Interviewer: The starting design is an antibody Fv against a bacterial ferrous iron transporter FeoA-like domain-containing protein.

The target is: MNCATFNNLMTSSVSLKEEYLIVPKNLSQAEINKEYMIKDVIADDKDIVDFLFTLGCFKGETITIISILAENFVITLKDARYSIDSELAAAVLL

The Fv is: VH: QITLKESGPTLVKPTQTLTLTCTFSGFSLSTSHRRVSWIRQPPGKALEWLASIYWNDKIYYNPSLKSRLTVTKDTSKNQVVLTMTNMDPVDTATYYCARKLRRERQYWGQGTLVTVSS VL: DIQMTQSPSSLSTSVGDRVTITCRASQDVIIVLAWYQQKPGKAPKLLIYDATRLQSGVASRFSGSGSGTDFTFTISSLQPEDVATYFCQQKYGYPWTFGQGTKLEIK

The two are predicted to dock like this:
């Protein structure tokens, strides 16, 4: 079904226009179990950016949220799992 | 270095309200914190999480105690305050405040024993 | 609430021995589990977070493993200063819950 292949459709010439325009601004606004590509990592606090880089959050890397509970985002990145809070997730632009 | 200290009464009578203050001191930026939590430990028993206040001022309470707990923050005094109403002897415990920074760095207060008895 | 069950409740062993403590969660906590050391009269000290990650400044003889519901904490070679109570904590969901602790002693 087209909705089930939503991420694949964002890279094709045949796409559901309204759906591929619905990319959240950053990871804190993203849906669980959807694969996103990191556009950039930006925050006013340098320690946030530095920490995310130590996890491998680089431009072009693929990231997925597997759960969101009580300000805790469990993510998969480069086949590893990490627990980050909403402030860190907001710095990951999609 | 960053330190936390719990202060408040060490003896409280049943039905009274407990007010505990966690005061931050040290070289770090005193008004910015990622999360401050209140945790208690009854003598000889497991730790119990009470509440947390986050950098964005969201507050989470242990559901079993939520009706009795209030957490407030006073950034001008570098303090986080716990209020717990209707104290009972089963609430006798050592009360800790703990601050979590990025990369799971944690700073705990030394704890204060609060005894609830007539 | 997510219940955390530790085993054993106490353990007495010799300096240099390998120590293994287990923690089981009543629900899947993925990897959001921490291990603490607590000495009498002191606040807990974080040793391991996210199940396997060693906290900065913690000796490398400490390690953690597991995911989901079953977690293991290991001291590869017990030292005299390791006498303490050890416990796990899940921070996957509220309320955060702690194991009842394992009291570790040296014979």
């Amino acid at each position: 079904m087209n909705c089930a292949t939503f991420n694949n459709l964002m890279t094709s010439s045949v796409s559901l226009k309204e759906e591929y325009l619905i990319v959240p601004k950053n990871l804190s606004q993203a849906e669980i179990n959807k694969e996103y590509m990191i556009k950039d990592v930006i925050a006013d606090d340098k320690d946030i950016v530095d920490f995310l880089f130590t996890l491998g959050c680089f431009k072009g890397e693929t990231i997925t949220i597997i759960s969101i509970l009580a300000e805790n985002f469990v993510i998969t990145l480069k086949d590893a799992r990490y627990s980050i809070d909403s402030e860190l997730a907001a710095a990951v632009l999609l | 270095q960053i330190t936390l200290k719990e202060s408040g009464p060490t003896l409280v009578k049943p039905t009274q309200t407990l007010t505990l203050t966690c005061t931050f001191s040290g070289f770090s930026l005193s008004t910015s914190h990622r999360r401050v939590s209140w945790i208690r430990q009854p003598p000889g028993k497991a730790l119990e999480w009470l509440a947390s206040i986050y950098w964005n001022d969201k507050i989470y309470y242990n559901p079993s105690l939520k009706s009795r707990l209030t957490v407030t923050k006073d950034t001008s005094k570098n303090q986080v305050v716990l209020t717990m109403t209707n104290m009972d002897p089963v609430d006798t415990a050592t009360y800790y405040c703990a601050r979590k920074l990025r990369r799971e760095r944690q700073y705990w207060g030394q704890g204060t024993l609060v005894t609830v008895s007539s | 609430d997510i219940q955390m069950t530790q085993s054993p409740s106490s353990l007495s062993t010799s300096v240099g021995d390998r120590v293994t403590i287990t923690c089981r969660a009543s629900q899947d906590v993925i990897i959001v589990l921490a291990w603490y050391q607590q000495k009498p009269g002191k606040a807990p000290k974080l040793l391991i977070y996210d199940a396997t990650r060693l906290q900065s400044g913690v000796a490398s003889r400490f390690s953690g493993s597991g995911s989901g519901t079953d977690f293991t904490f290991t001291i590869s070679s017990l030292q005299p200063e390791d006498v303490a109570t050890y416990f796990c904590q899940q921070k996957y969901g509220y309320p955060w819950t702690f194991g009842q602790g394992t009291k570790l002693e040296i014979k």

How does it sit?

Designer: Heavy Arg34, Lys58 and Arg102 form salt bridges with target acids, while the light chain rests against the target's strands. Numbering is sequential along each chain, and residues not marked heavy or light are the target's. However plausible, all structures and outcomes here are computed, not measured.

Interviewer: Taking the best design so far as the parent, what does heavy Lys100 to Ile do?

Designer: It ranks higher and becomes the parent. The lysine only grazes Asp85, and isoleucine has no stable target contact. The pose shifts, bringing heavy His33 against Ser86 and Glu87 while breaking salt bridges to Glu71 and Asp45, so the benefit is probably indirect.

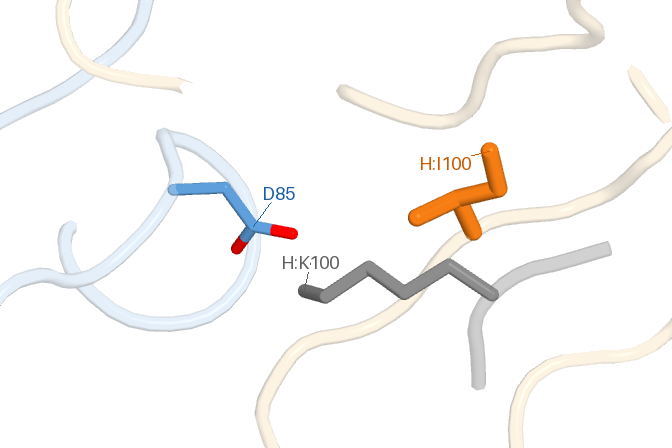
Heavy Lys100 to Ile near Asp85, with the old side chain gray, the new one orange and target residues blue. Here and below, any dashes link polar atoms that lie close in one sampled model; the discussion ignores those that don't recur across predictions.

Interviewer: And heavy Arg35 to Ser with heavy Arg102 to Leu?

Designer: The mutant ranks about level, so the parent stays. Serine gives up a salt bridge to Asp85. Heavy 102 trades packing on Ser83 and Ile84 for contact with Leu88 and a backbone hydrogen bond to Asp85. Loss and gain may cancel.

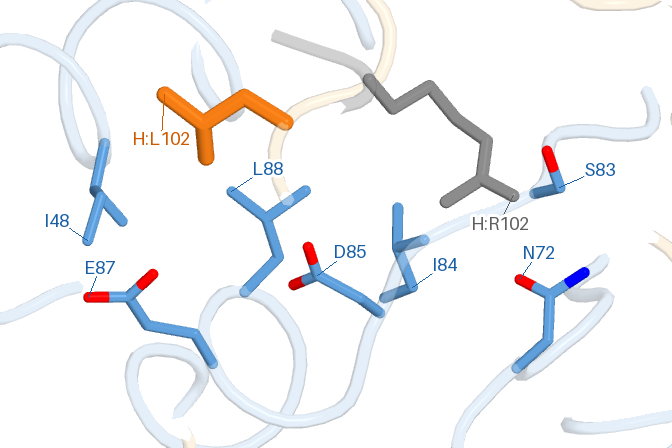
Heavy Arg102 to Leu among Ser83, Ile84, Asp85 and Leu88.

Interviewer: What about light Asp50 to Ser?

Designer: It ranks far lower. The aspartate lies against Tyr82 and Ser83, hydrogen-bonding to the latter's backbone. Serine may be too short for that bond, though the mutant has no reliable pose to inspect.

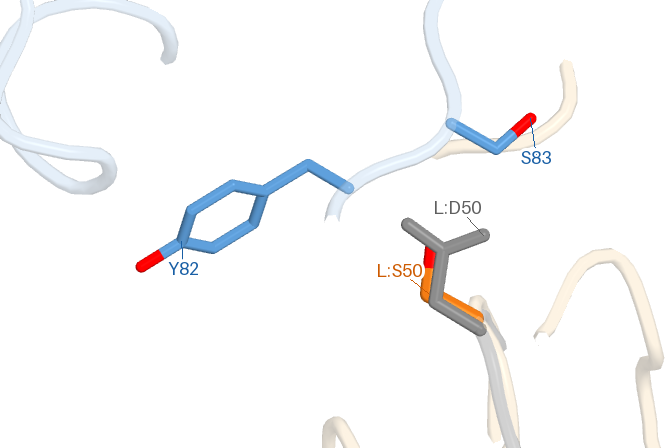
Light Asp50 to Ser, laid onto the parent's pose, beside Tyr82 and Ser83.

Interviewer: Light Ile30 to Gln?

Designer: This ranks far worse, and its placement is uncertain. Isoleucine nestles against Ile66, Val74 and Arg81, a largely greasy patch that probably suits a polar amide poorly.

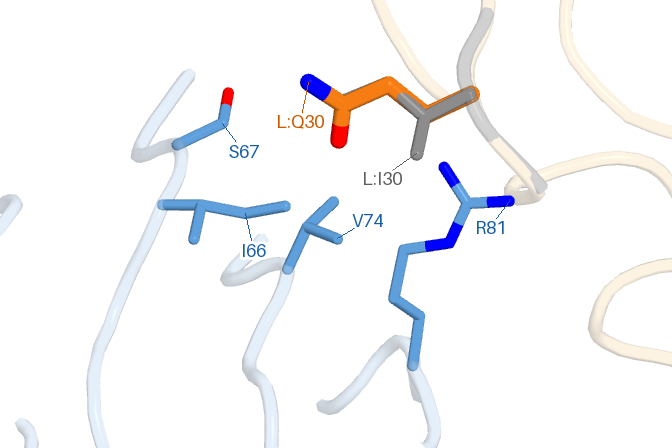
Light Ile30 to Gln, laid onto the parent's pose, near Ile66, Val74 and Arg81.

Interviewer: How does light Arg53 to Lys fare?

Designer: It ranks lower. Lysine keeps the charge and the Tyr82 contact, adding a hydrogen bond to Arg81's backbone. However, light Ile30 leaves Ile66 and light Tyr92 leaves Val74, which may outweigh the new bond.

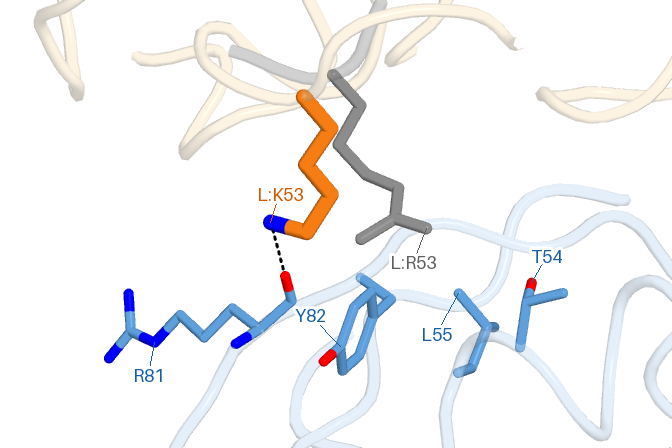
Light Arg53 to Lys beside Arg81 and Tyr82.

Interviewer: Heavy Arg103 to Asp together with light Val32 to Gln?

Designer: The pair ranks worse. Aspartate loses the arginine's packing against Phe51 and Leu88, and glutamine merely brushes Ser83, where valine sits snugly. The pose moves, and heavy His33 loses its bond to Ser86. Neither change can be blamed alone.

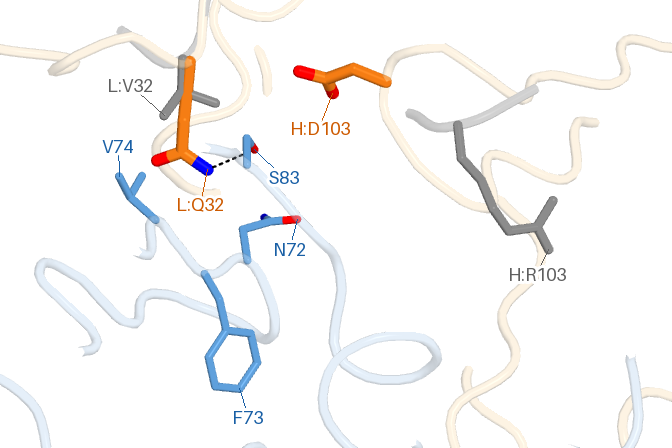
Heavy Arg103 to Asp and light Val32 to Gln, with the parent laid onto the new pose, showing Val74 and Ser83.

Interviewer: And light Asp50 to His?

Designer: It ranks far below the parent, with no dependable pose. Since serine also fares badly, the site at Tyr82 and Ser83 seems to favor aspartate's particular size and hydrogen-bond acceptors.

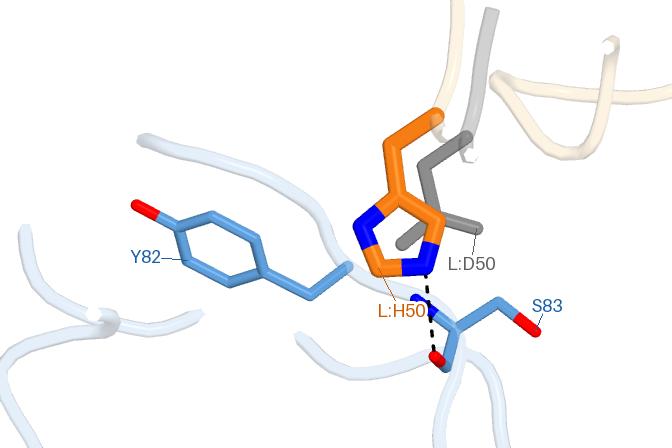
Light Asp50 to His beside Tyr82 and Ser83.

Interviewer: What happens with heavy Arg102 to Gly?

Designer: This mutant ranks better and is carried forward. Packing on Ser83 and Ile84 gives way to a backbone hydrogen bond with Asp85. Heavy Leu101 reaches Ile48 and heavy Lys58 regains Glu71, although light Ile30 loses Ile66. Shedding the long side chain may let the loop settle closer.

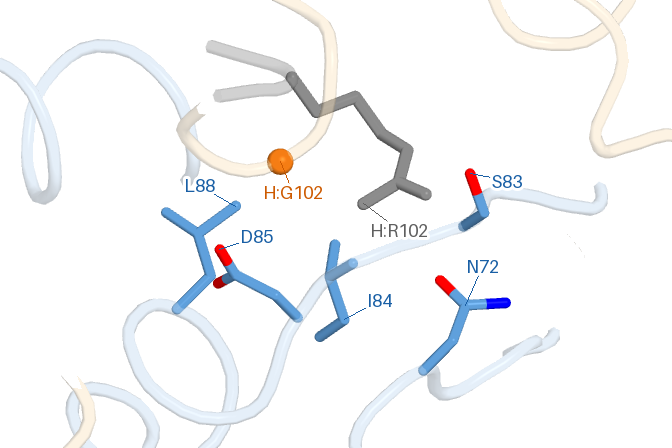
Heavy Arg102 to Gly near Ser83, Ile84 and Asp85.

Interviewer: Heavy Arg34 to Gly?

Designer: That ranks far lower, and no convincing pose emerges. Glycine cannot replace the arginine's salt bridge to Glu87, which suggests this charge pair anchors the binder on that helix.

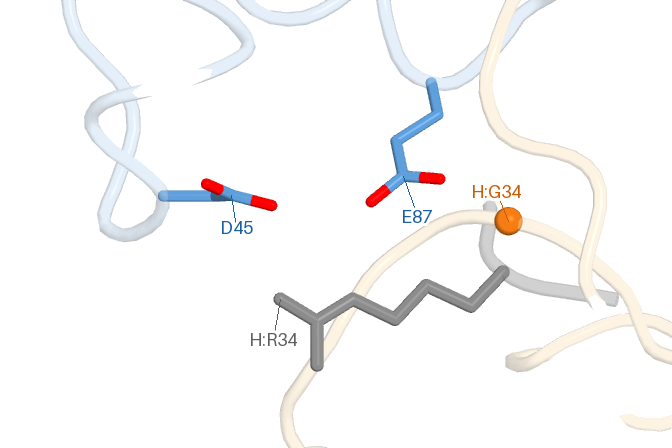
Heavy Arg34 to Gly, laid onto the parent's pose, with Asp45 and Glu87.

Interviewer: What about heavy Arg103 to Phe with heavy Glu104 to Ala?

Designer: Together they rank far higher, giving a new parent. The contacts don't explain it: before and after, heavy 103 skims Ser83 and heavy 104 rests on Phe51, while heavy Lys58 loses its salt bridge. Less charge near the hydrophobic Phe51 may help, but the two contributions cannot be separated.

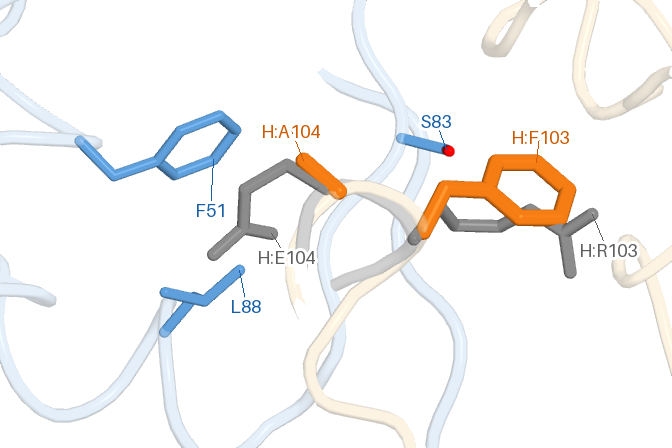
Heavy Arg103 to Phe and Glu104 to Ala, with target Phe51, Ser83 and Leu88.

Interviewer: Heavy Leu101 to Ile?

Designer: The ranking hardly moves, and leucine stays. Both isomers lie against Ile48, Glu87 and Leu88, so this patch appears to accept either branching pattern.

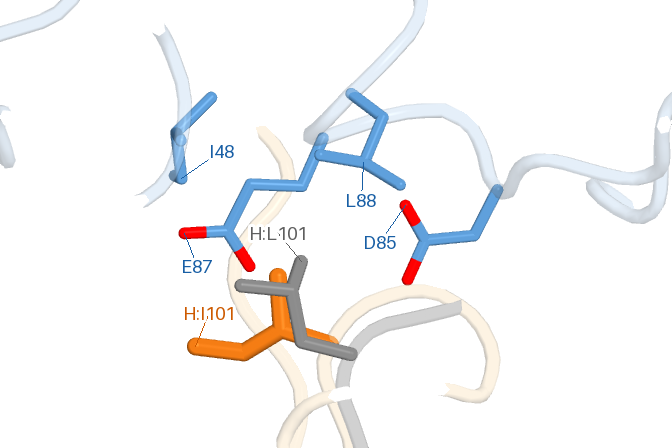
Heavy Leu101 to Ile among Ile48, Glu87 and Leu88.

Interviewer: How about light Tyr92 to Trp?

Designer: It ranks about the same and isn't kept. Tyrosine hydrogen-bonds to Ser67 and touches Leu69 and Val74. Tryptophan loses that bond but spreads onto Ile68 and Asn72, bonding to the latter through its own backbone. Light Ile30 loses Arg81, perhaps offsetting the wider coverage.

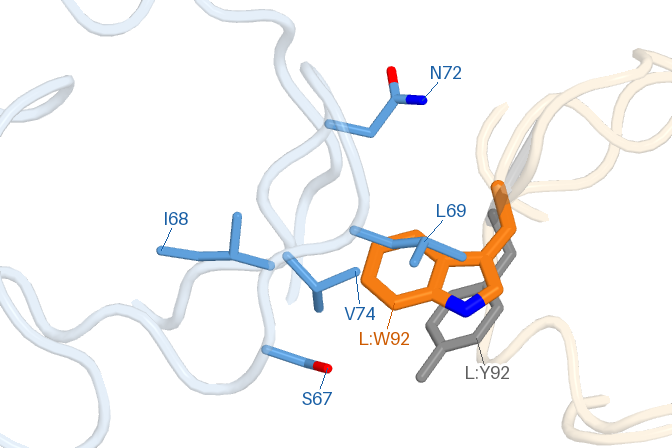
Light Tyr92 to Trp with Ser67, Ile68, Leu69, Asn72 and Val74.

Interviewer: Heavy His33 to Lys?

Designer: It roughly ties with the parent, which remains. Lysine still lies along Ser86 and Glu87 but lacks histidine's Ser86 hydrogen bond and Ala90 contact, so those seem dispensable.

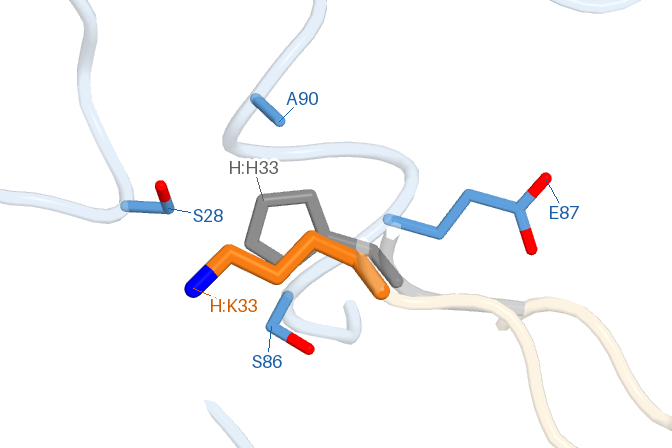
Heavy His33 to Lys near Ser86, Glu87 and Ala90.

Interviewer: And heavy Arg35 to Gly?

Designer: The mutant ranks lower. The Asp85 salt bridge disappears, and heavy Leu101 leaves Ile48, Glu87 and Leu88 for Asp85. New salt bridges elsewhere apparently don't compensate. The arginine may help hold the neighboring loop in place.

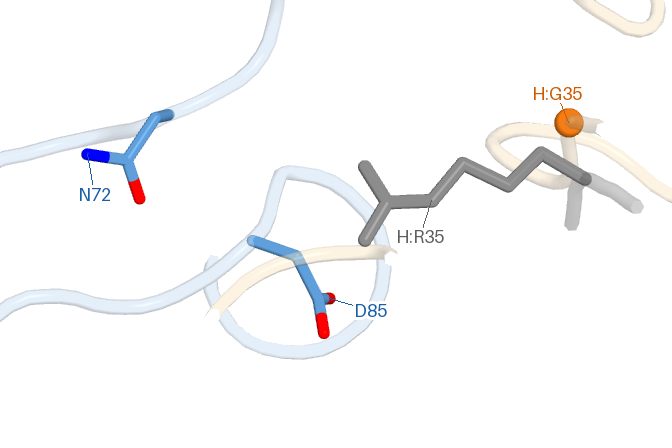
Heavy Arg35 to Gly with Asn72 and Asp85.

Interviewer: Heavy Arg35 to Gln plus heavy Gly102 to Ser?

Designer: That combination ranks worse. Asp85 loses both the arginine's salt bridge and the glycine's backbone bond, while serine makes only glancing contact with Phe51, Ser83 and Leu88. The earlier level-ranking mutant with heavy Ser35 has the backbone bond, which may account for the difference.

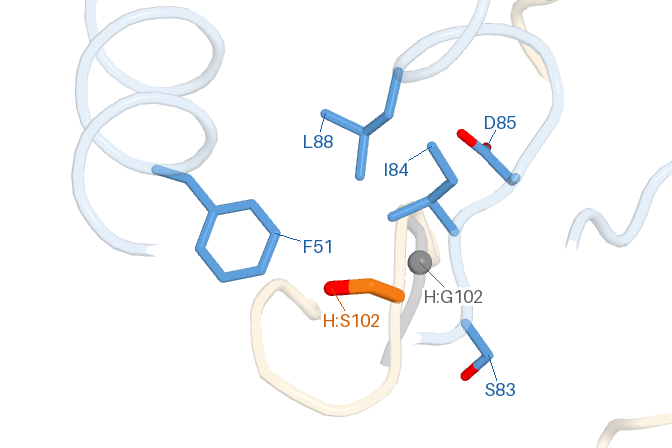
Heavy Gly102 to Ser near Phe51, Ser83, Asp85 and Leu88.

Interviewer: What of heavy His33 to Leu with light Arg53 to His?

Designer: They rank lower. Leucine loses the hold on Ser86, Glu87 and Ala90, and the pose shifts, rearranging salt bridges. Light His53 keeps Tyr82 and bonds to Arg81's backbone, as lysine does there. Either change could be responsible.

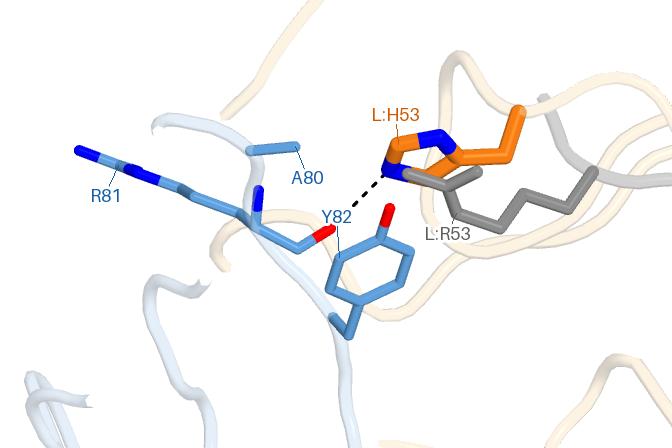
Light Arg53 to His beside Ala80, Arg81 and Tyr82.

Interviewer: Light Val32 to Ile with light Tyr92 to His?

Designer: This ranks worse than the parent. Isoleucine keeps Ser83 and adds Val74, but histidine retains only Leu69, dropping tyrosine's Ser67 bond and Val74 contact. The smaller ring may cover the strands less well, though its effect isn't isolated.

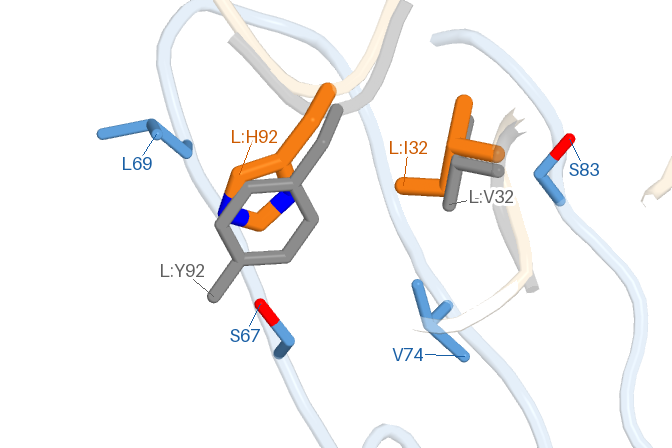
Light Tyr92 to His and Val32 to Ile, with target Ser67, Leu69, Val74 and Ser83.

Interviewer: Which design is best overall?

Designer: The one carrying heavy Lys100 to Ile, Arg102 to Gly, Arg103 to Phe and Glu104 to Ala, with the light chain unchanged. It ranks far higher than the start, and its interface is confidently predicted.

Its sequence is: VH: QITLKESGPTLVKPTQTLTLTCTFSGFSLSTSHRRVSWIRQPPGKALEWLASIYWNDKIYYNPSLKSRLTVTKDTSKNQVVLTMTNMDPVDTATYYCARILGFARQYWGQGTLVTVSS VL: DIQMTQSPSSLSTSVGDRVTITCRASQDVIIVLAWYQQKPGKAPKLLIYDATRLQSGVASRFSGSGSGTDFTFTISSLQPEDVATYFCQQKYGYPWTFGQGTKLEIK

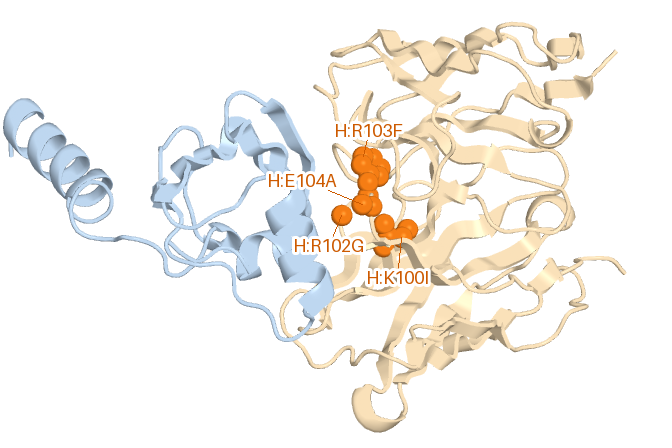
The whole final complex, with the target pale blue, the binder pale orange and side chains that differ from the start as orange spheres.

Interviewer: So what does this target want from a binder?

Designer: The predictions favor arginines at heavy 34 and 35 facing Glu87 and Asp85, with glycine at heavy 102 offering its backbone to Asp85. Nearby they favor nonpolar residues: isoleucine at heavy 100, leucine or isoleucine at heavy 101 against Ile48 and Leu88, and the heavy Phe103 and Ala104 pair near target Phe51.

Along the strands, they prefer hydrophobic light Ile30, light Asp50 bonded to Ser83, light Arg53 on Tyr82, and a large aromatic at light 92. Above all, they argue against stripping the side chain from heavy Arg34, replacing light Asp50 or making light 30 polar.